The target was phosphocarrier protein NPr: MDKVIRRMEIVNEKGLHARAAAKLVEVVEGFDARAEVSCNGQSASGDSIMGLLMLAAAKGTTIDVEVVGPDATPLAEAVSALVADRFGESM

The starting nanobody, numbered sequentially along its chain, was: EVQLLESGGGEVQPGGSLRLSCAASGFPVEDDVMSWYRQAPGKQREWVSTILPSGMTFYAESVKGRFTISRDNAKNTLYLQMSSLRAEDTAVYYCAKLTIYWSRETGERKKKDYWGQGTLVTVKP

Predicted starting complex, target first:
């Protein structure tokens, strides 16, 4: 069972708000793996919109994403790409 | 019943292009997560690309910029457009569907993969 840990910075203006969290959940659910997102001493499951919102990860926040499962590598790559693309937001 | 049928494989010169198709039946292709994987002889299956119901697409670093995943909802078909092909792209390519369901018996969320039979792509040396 593969395990991947990635550290990344939130770069969109609104940060990990409701729409961004929903996209992250959709990405996590698209792979046979589980993700846990951590920042500022708190963590949340990558498949929980409410949990992700509670992290309050604003622009400039560094998050750690731990991915476990048969698709750990592709999910980690997909999450990294989503965050780097500002969750598909123009700013 | 879910069925996935790949086609479009063949032999191609380095730098060439191919378009793979995956005809889906038993579900609308836009409703689920659809992926391409590949397996070279003697190697483990590796992820190539994924398209989500929302239309978001993701690619393995080794194919980024050269391959494009897409779907035609009217034909219920998934595609992989491959360009700038290299010898290392030689593999059997598989279409895959990931389904998420809720088990009423256990109350747990479960995931199940469905796979096609594969189509062979050979990039000549």
């Amino acid at each position: 069972m593969d395990k991947v840990i990635r550290r990344m910075e939130i770069v969109n203006e609104k940060g990990l708000h409701a729409r961004a969290a929903a996209k992250l959940v959709e990405v996590v659910e698209g792979f046979d793996a589980r993700a846990e997102v951590s920042c500022n001493g708190q963590s949340a499951s990558g498949d929980s919109i409410m949990g992700l919102l509670m992290l309050a990860a604003a622009k400039g926040t560094t998050i750690d994403v731990e991915v476990v499962g048969p698709d750990a590598t592709p999910l980690a790559e997909a999450v990294s790409a989503l965050v780097a693309d500002r969750f598909g937001e123009s700013m | 019943e879910v069925q996935l049928l790949e086609s479009g494989g063949g032999e191609v010169q380095p730098g060439g292009s191919l378009r793979l198709s995956c005809a889906a039946s038993g579900f609308p292709v836009e409703d689920d997560v659809m992926s391409w994987y590949r397996q070279a002889p003697g190697k483990q299956r590796e992820w190539v690309s994924t398209i989500l119901p929302s239309g978001m697409t993701f690619y393995a670093e080794s194919v980024k910029g050269r391959f494009t995943i897409s779907r035609d909802n009217a034909k219920n078909t998934l595609y992989l457009q491959m360009s700038s092909l290299r010898a290392e792209d030689t593999a059997v390519y598989y279409c895959a569907k990931l389904t998420i369901y809720w088990s009423r018996e256990t109350g747990e969320r479960k995931k199940k993969d469905y796979w096609g039979q594969g189509t062979l792509v050979t990039v000549k040396p």

All structures and binding effects here are predictions from building and scoring computer models, and none was measured.

The first mutant carried T99L, in the binder's CDR3 loop, where Thr99 had no consistent contact with the target. It underperformed the starting design in silico, so that design remained the baseline. Leu99 found no regular partner either. Elsewhere, binder Arg109 lost its salt bridge to target Glu29 and gained a hydrogen bond to the backbone of target Ala33, while binder Lys111 gained a salt bridge to target Asp32. The cost may have been indirect, through a shift in the loop.

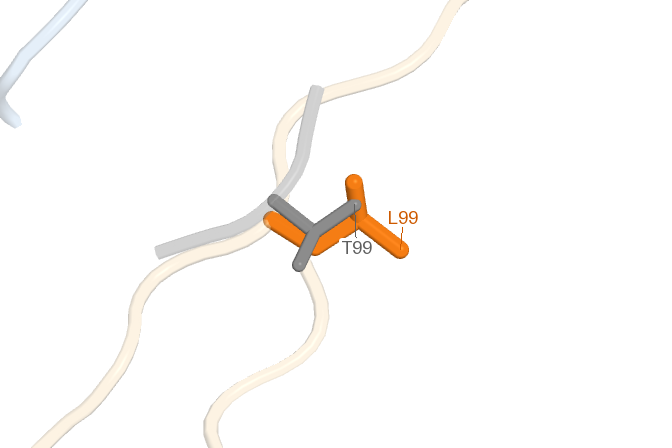
T99L, with the old side chain in gray and the new one in orange; target residues, blue in the close-ups, are too distant to appear here. These views use one predicted model apiece and draw its polar contacts as dashes; the text goes by what most predictions agree on, which may be fewer bonds.

T50F changed binder Thr50, a CDR2 residue that rested against target Phe31. The mutation was predicted to diminish binding sharply. No reliable arrangement of the complex emerged, possibly because a phenyl ring needed more room than threonine had occupied.

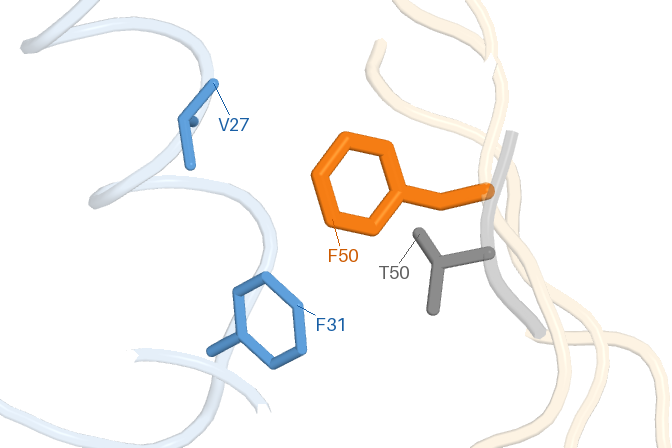
T50F with target Val27 and Phe31.

Also in CDR2, L52W replaced a leucine lying against Glu26 and Val27 on a target helix. This mutant was far inferior by the score. Its position on the target was uncertain, and tryptophan's broad, rigid ring may have been too large to sit against the helix.

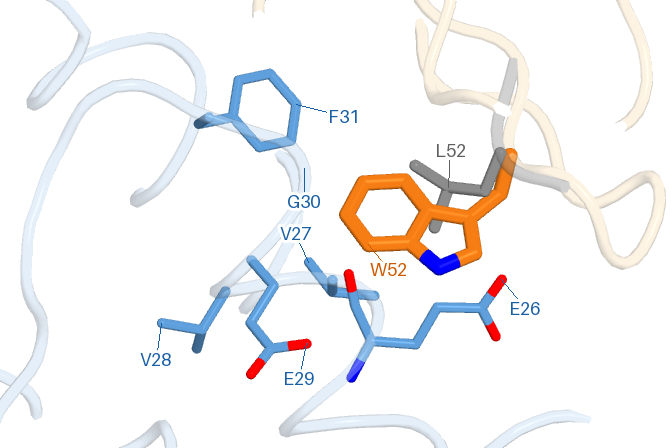
L52W laid onto the baseline's pose, with target residues Glu26 through Phe31.

Binder Phe58 touched a hydrophobic patch formed by target Val27, Ala78 and Ala81, and F58M exchanged its ring for a flexible chain. The mutant underperformed badly in silico and could not be placed with confidence. Methionine is also nonpolar, which suggests that the patch called for a particular shape as well as a greasy surface.

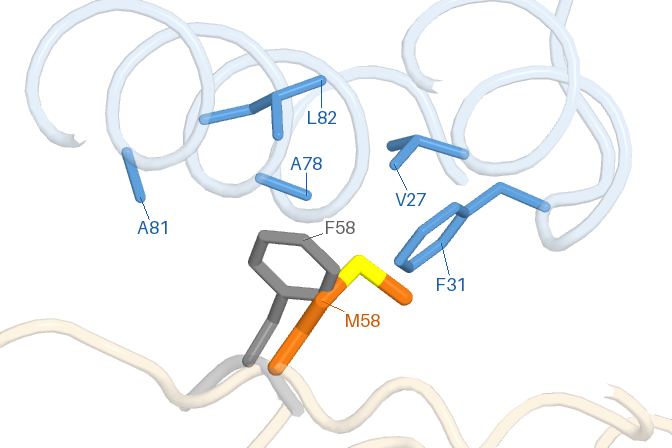
F58M among target Val27, Phe31, Ala78, Ala81 and Leu82.

S54A removed the hydroxyl of binder Ser54, a CDR2 residue that made both side-chain and backbone hydrogen bonds with target Glu26. Predicted binding was greatly diminished, and the model offered no dependable contacts. Alanine's side chain cannot donate a hydrogen bond to a carboxylate, a likely reason for the loss.

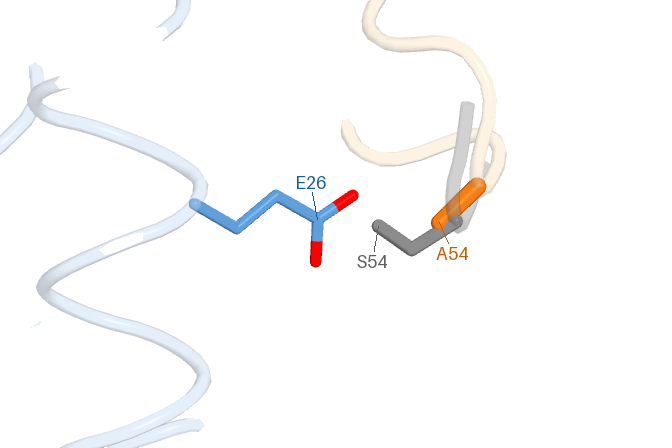
S54A beside target Glu26.

S54N gave the same partner of target Glu26 an amide in place of its hydroxyl. By the score, it was far inferior to the baseline, and its binding mode was unresolved. Asparagine can donate hydrogen bonds, so serine's short reach and geometry may have mattered too.

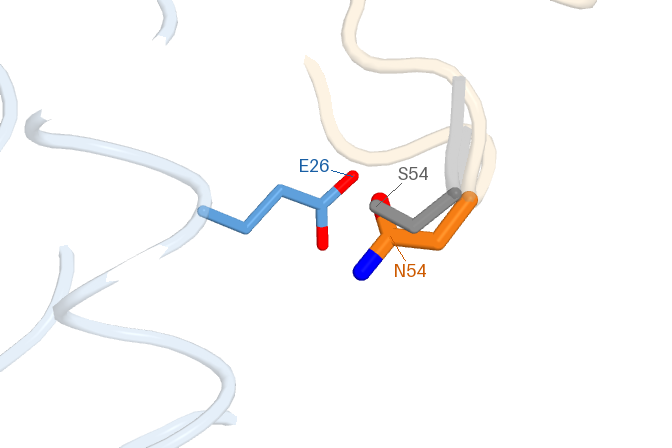
S54N superimposed on the baseline's pose, with target Glu26.

In CDR3, K111N shortened a lysine that hydrogen-bonded to the backbone of target Phe31 and Ala33. The mutant heavily underperformed in silico, with no trustworthy model of the complex. Lysine carries a positive charge on a long tether, well suited to backbone carbonyl oxygens, and asparagine probably could not reach into this target loop.

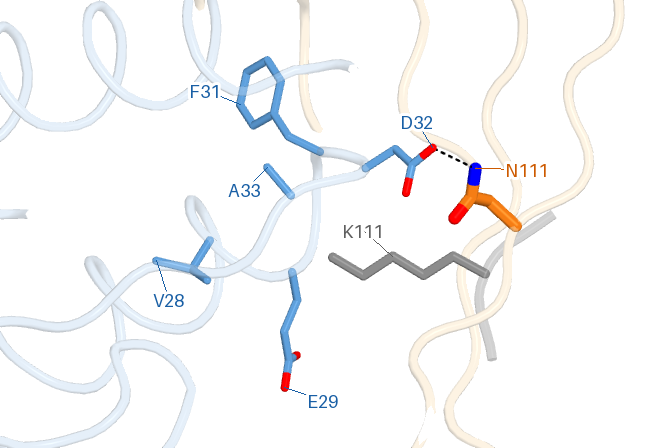
K111N with target Val28, Glu29, Phe31, Asp32 and Ala33.

L52P put proline where binder Leu52 met target Glu26 and Val27. This was predicted to diminish binding severely, and it left the nanobody's placement in doubt. Proline has less reach than leucine and restricts the backbone, so it may have both removed packing and distorted CDR2.

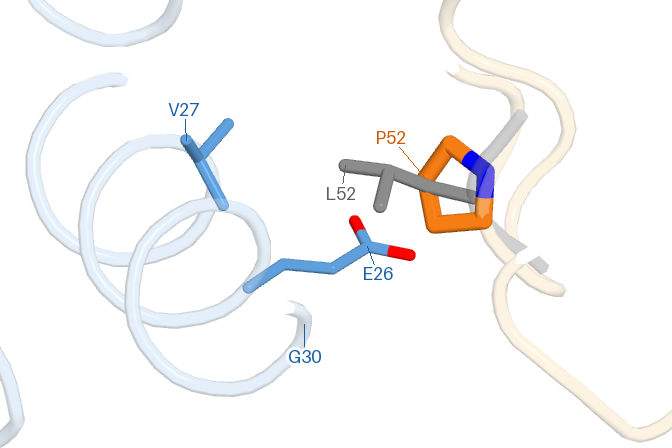
L52P near target Glu26, Val27 and Gly30.

With F58S, a small polar residue replaced the binder's ring over target Val27, Ala78 and Ala81. The result was markedly inferior by the score. No convincing complex formed in the model, presumably because serine could cover little of that nonpolar surface.

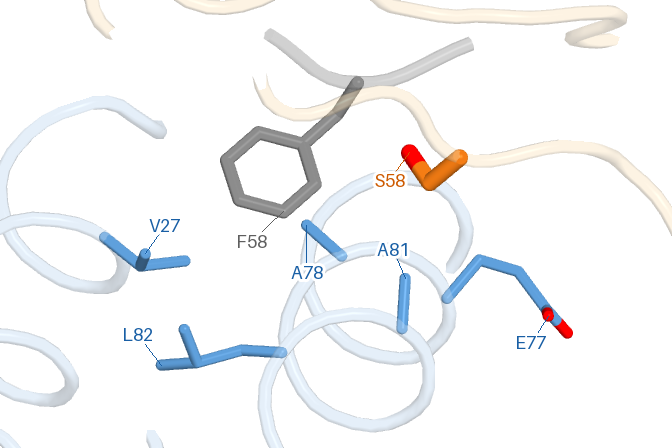
F58S with target Val27, Glu77, Ala78, Ala81 and Leu82.

S54D introduced aspartate at the binder serine that hydrogen-bonded to target Glu26. In silico, it underperformed by a wide margin and had no well-defined pose. The likely problem was that a hydrogen-bond donor had become a negative charge facing another negative charge.

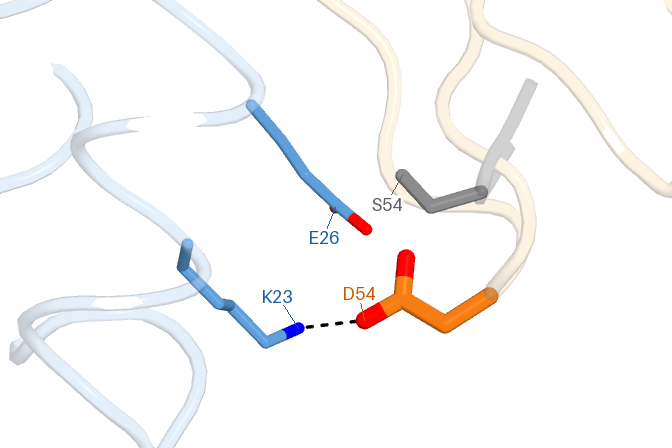
S54D alongside target Lys23 and Glu26.

F58Y added a hydroxyl to binder Phe58, keeping the ring that contacted target Val27, Ala78 and Ala81. Binding was predicted to diminish greatly. The model was too uncertain to show why, but the hydroxyl may have crowded the patch or been buried without a polar partner.

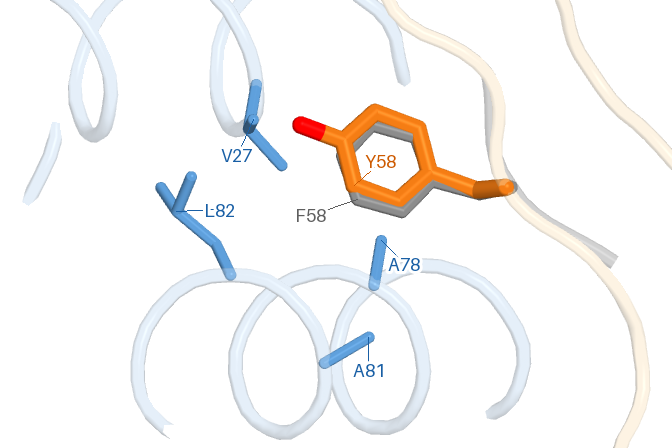
F58Y with target Val27, Ala78, Ala81 and Leu82.

One position along, Y59N replaced a binder tyrosine that only grazed target Glu77. The mutant was inferior by the score. Asn59 grazed the same residue, so the contacts did not explain the difference.

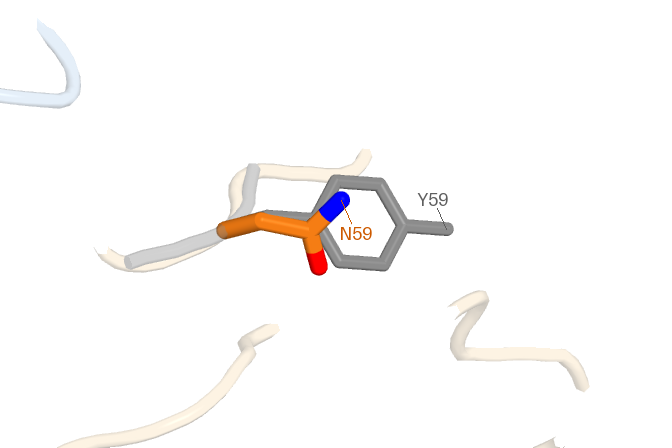
Y59N, with no target residue near enough to be drawn.

T50N swapped the binder threonine against target Phe31 for asparagine. This mutant far outperformed the starting design in silico and became the new baseline. Asn50 kept the contact with Phe31 and added a hydrogen bond to the backbone of target Gly30. Its neighbors adjusted too: binder Leu52 traded target Val27 for Gly30, binder Phe58 traded target Ala81 for Phe31, and binder Tyr37 settled against target Asp71. Binder Ser54 lost its backbone hydrogen bond with target Glu26. The amide's new bond plausibly drove the gain, though the repacking may have contributed.

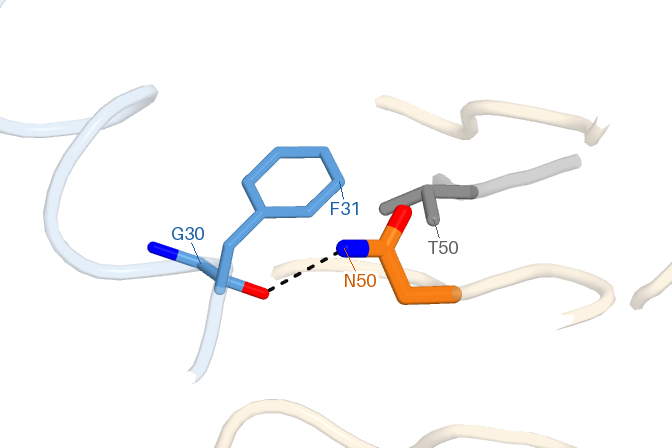
T50N beside target Gly30 and Phe31.

On the baseline carrying Asn50, F58E replaced the binder ring that now touched target Val27, Phe31 and Ala78. The mutation was predicted to diminish binding steeply, and no credible pose was found. Burying a carboxylate among nonpolar side chains is costly, which probably compounded the loss of the ring.

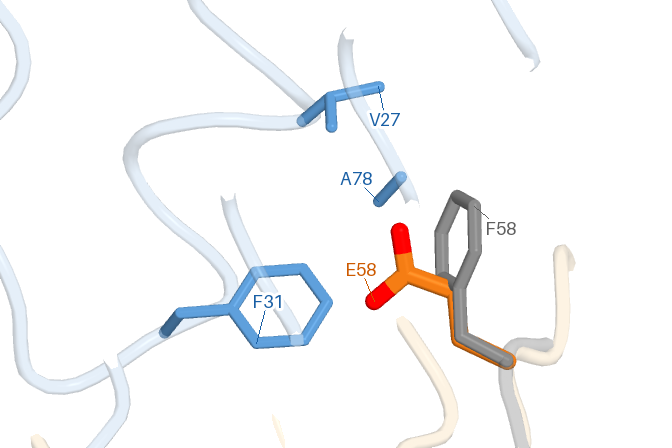
F58E overlaid on the baseline's pose, with target Val27, Phe31 and Ala78.

K111M substituted methionine for binder Lys111, which in this baseline hydrogen-bonded to the backbone of target Val28, Phe31 and Ala33. It proved far inferior by the score. Met111 merely brushed target Phe31 and Asp32, and the hydrogen bonds were gone. Methionine offered length without a donor and asparagine had offered a donor without length, so the site appeared to need lysine's combination of reach and a charged, bonding tip.

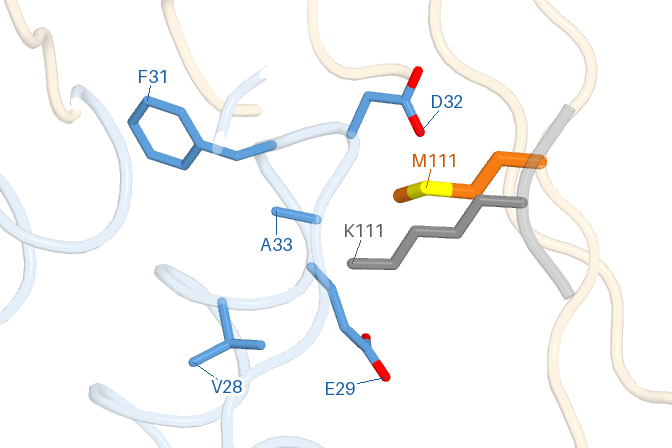
K111M among target Val28, Glu29, Phe31, Asp32 and Ala33.

N50L placed a nonpolar side chain of similar size at binder Asn50, which bonded to the backbone of target Gly30 and leaned on Phe31. The mutant strongly underperformed the baseline in silico and had no reliable docking position. Together with T50F, this suggested that the position suited a compact polar residue better than a hydrophobic one.

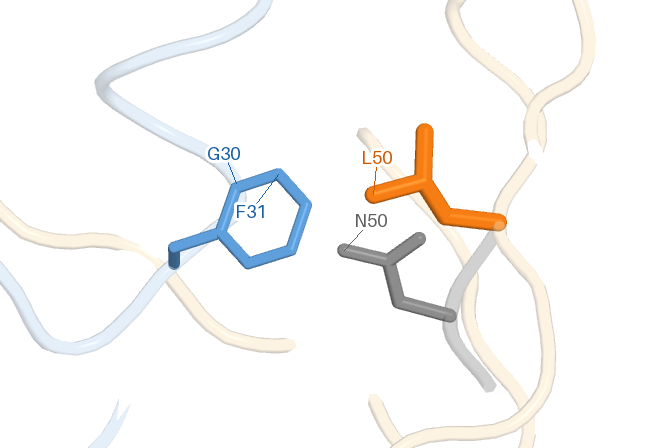
N50L with target Gly30 and Phe31.

L52I exchanged binder Leu52, now in contact with target Glu26 and Gly30, for its isomer. Predicted binding diminished substantially. Ile52 kept Glu26 but lost Gly30, and binder Met56 lost a contact with target Glu26. Isoleucine branches closer to the backbone, which may have kept CDR2 from lying snugly along the helix.

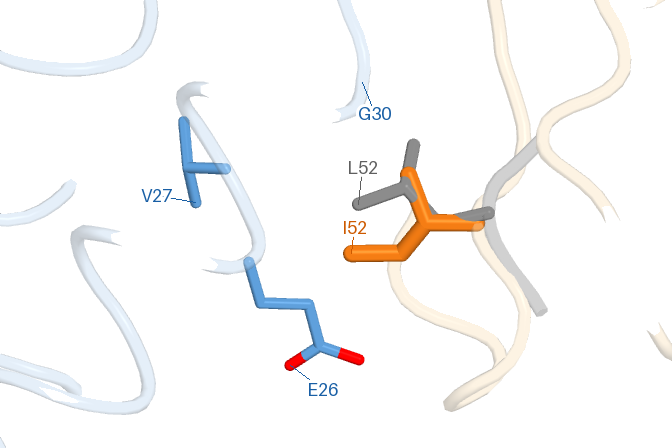
L52I near target Glu26, Val27 and Gly30.

In CDR3, D113Q changed an aspartate that sat near another acidic residue, target Asp32. The mutant was superior by the score and became the baseline, carrying both T50N and D113Q. Gln113 rested against Asp32, while binder Met56 lost a contact with target Val27. Relief of repulsion between the negative charges was the likeliest explanation for the gain.

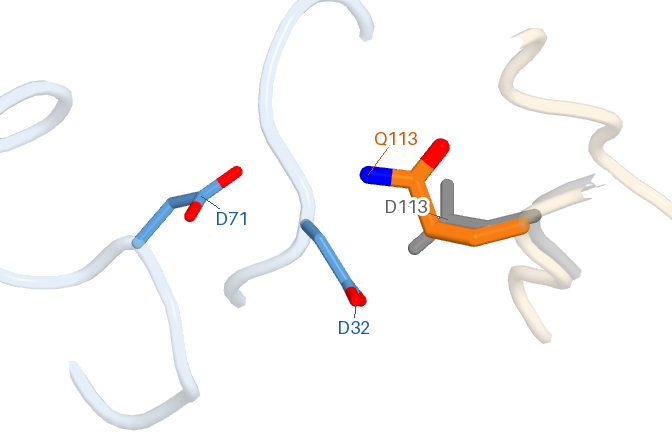
D113Q with target Asp32 and Asp71.

Q113Y then put tyrosine in place of the binder glutamine touching target Asp32. It performed about the same in silico, and the baseline kept Gln113. Tyr113 still touched Asp32 and added a hydrogen bond to target Asp71. Binder Leu52 and Met56 regained target Val27, and binder Ser54 recovered its backbone hydrogen bond with target Glu26. However, binder Tyr37, Leu52 and Phe58 lost their packing against target Asp71, Gly30 and Phe31, respectively. The gains and losses may simply have canceled out.

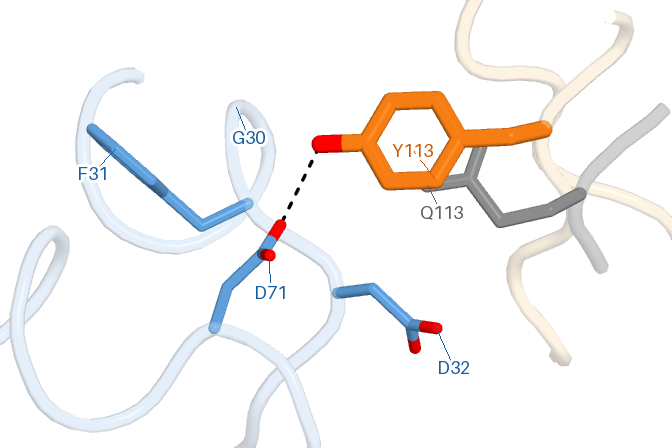
Q113Y with target Gly30, Phe31, Asp32 and Asp71.

The best design overall combined T50N and D113Q. It was far superior to the starting nanobody by the score, and its interface was predicted with confidence.

Its sequence was: EVQLLESGGGEVQPGGSLRLSCAASGFPVEDDVMSWYRQAPGKQREWVSNILPSGMTFYAESVKGRFTISRDNAKNTLYLQMSSLRAEDTAVYYCAKLTIYWSRETGERKKKQYWGQGTLVTVKP

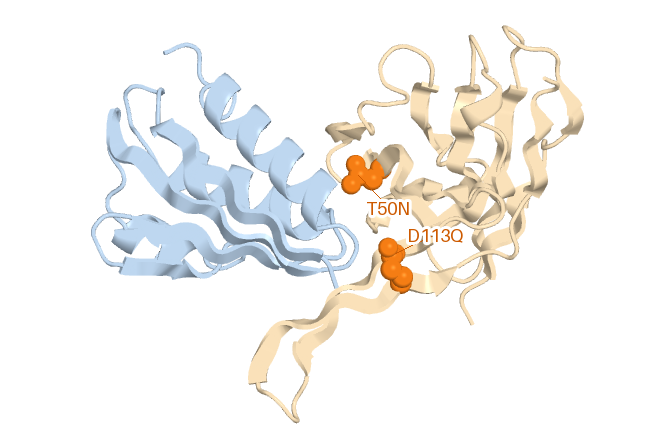
The whole final complex, with the target in pale blue, the binder in pale orange and the changed side chains, Asn50 and Gln113, as orange spheres.

Against NPr, the predictions favored a binder that packed closely around target Phe31 and hydrogen-bonded to the nearby backbone, where a helix gives way to a loop. Asparagine at binder position 50 did both jobs, whereas leucine and phenylalanine fared poorly there. Position 111 favored lysine, with its long reach to the target backbone. Near target Asp32, position 113 did better with a neutral side chain than with aspartate, and glutamine and tyrosine served about equally well.

Along the target's helices, the predictions favored exact shapes: leucine at binder position 52, a small serine hydroxyl at 54 for target Glu26, and an unsubstituted phenylalanine ring at 58 over target Val27, Phe31 and Ala78. Other modelled contacts, including binder Tyr37 with target Asp71, binder Trp47 with target Phe31 and Pro74, and binder Arg109 with target Glu29, were not tested by mutating those residues. The changes to avoid were bulk or proline at 52, negative charge at 54 or 58, and even the conservative-looking swaps L52I, S54A and F58Y, each of which was predicted to diminish binding greatly.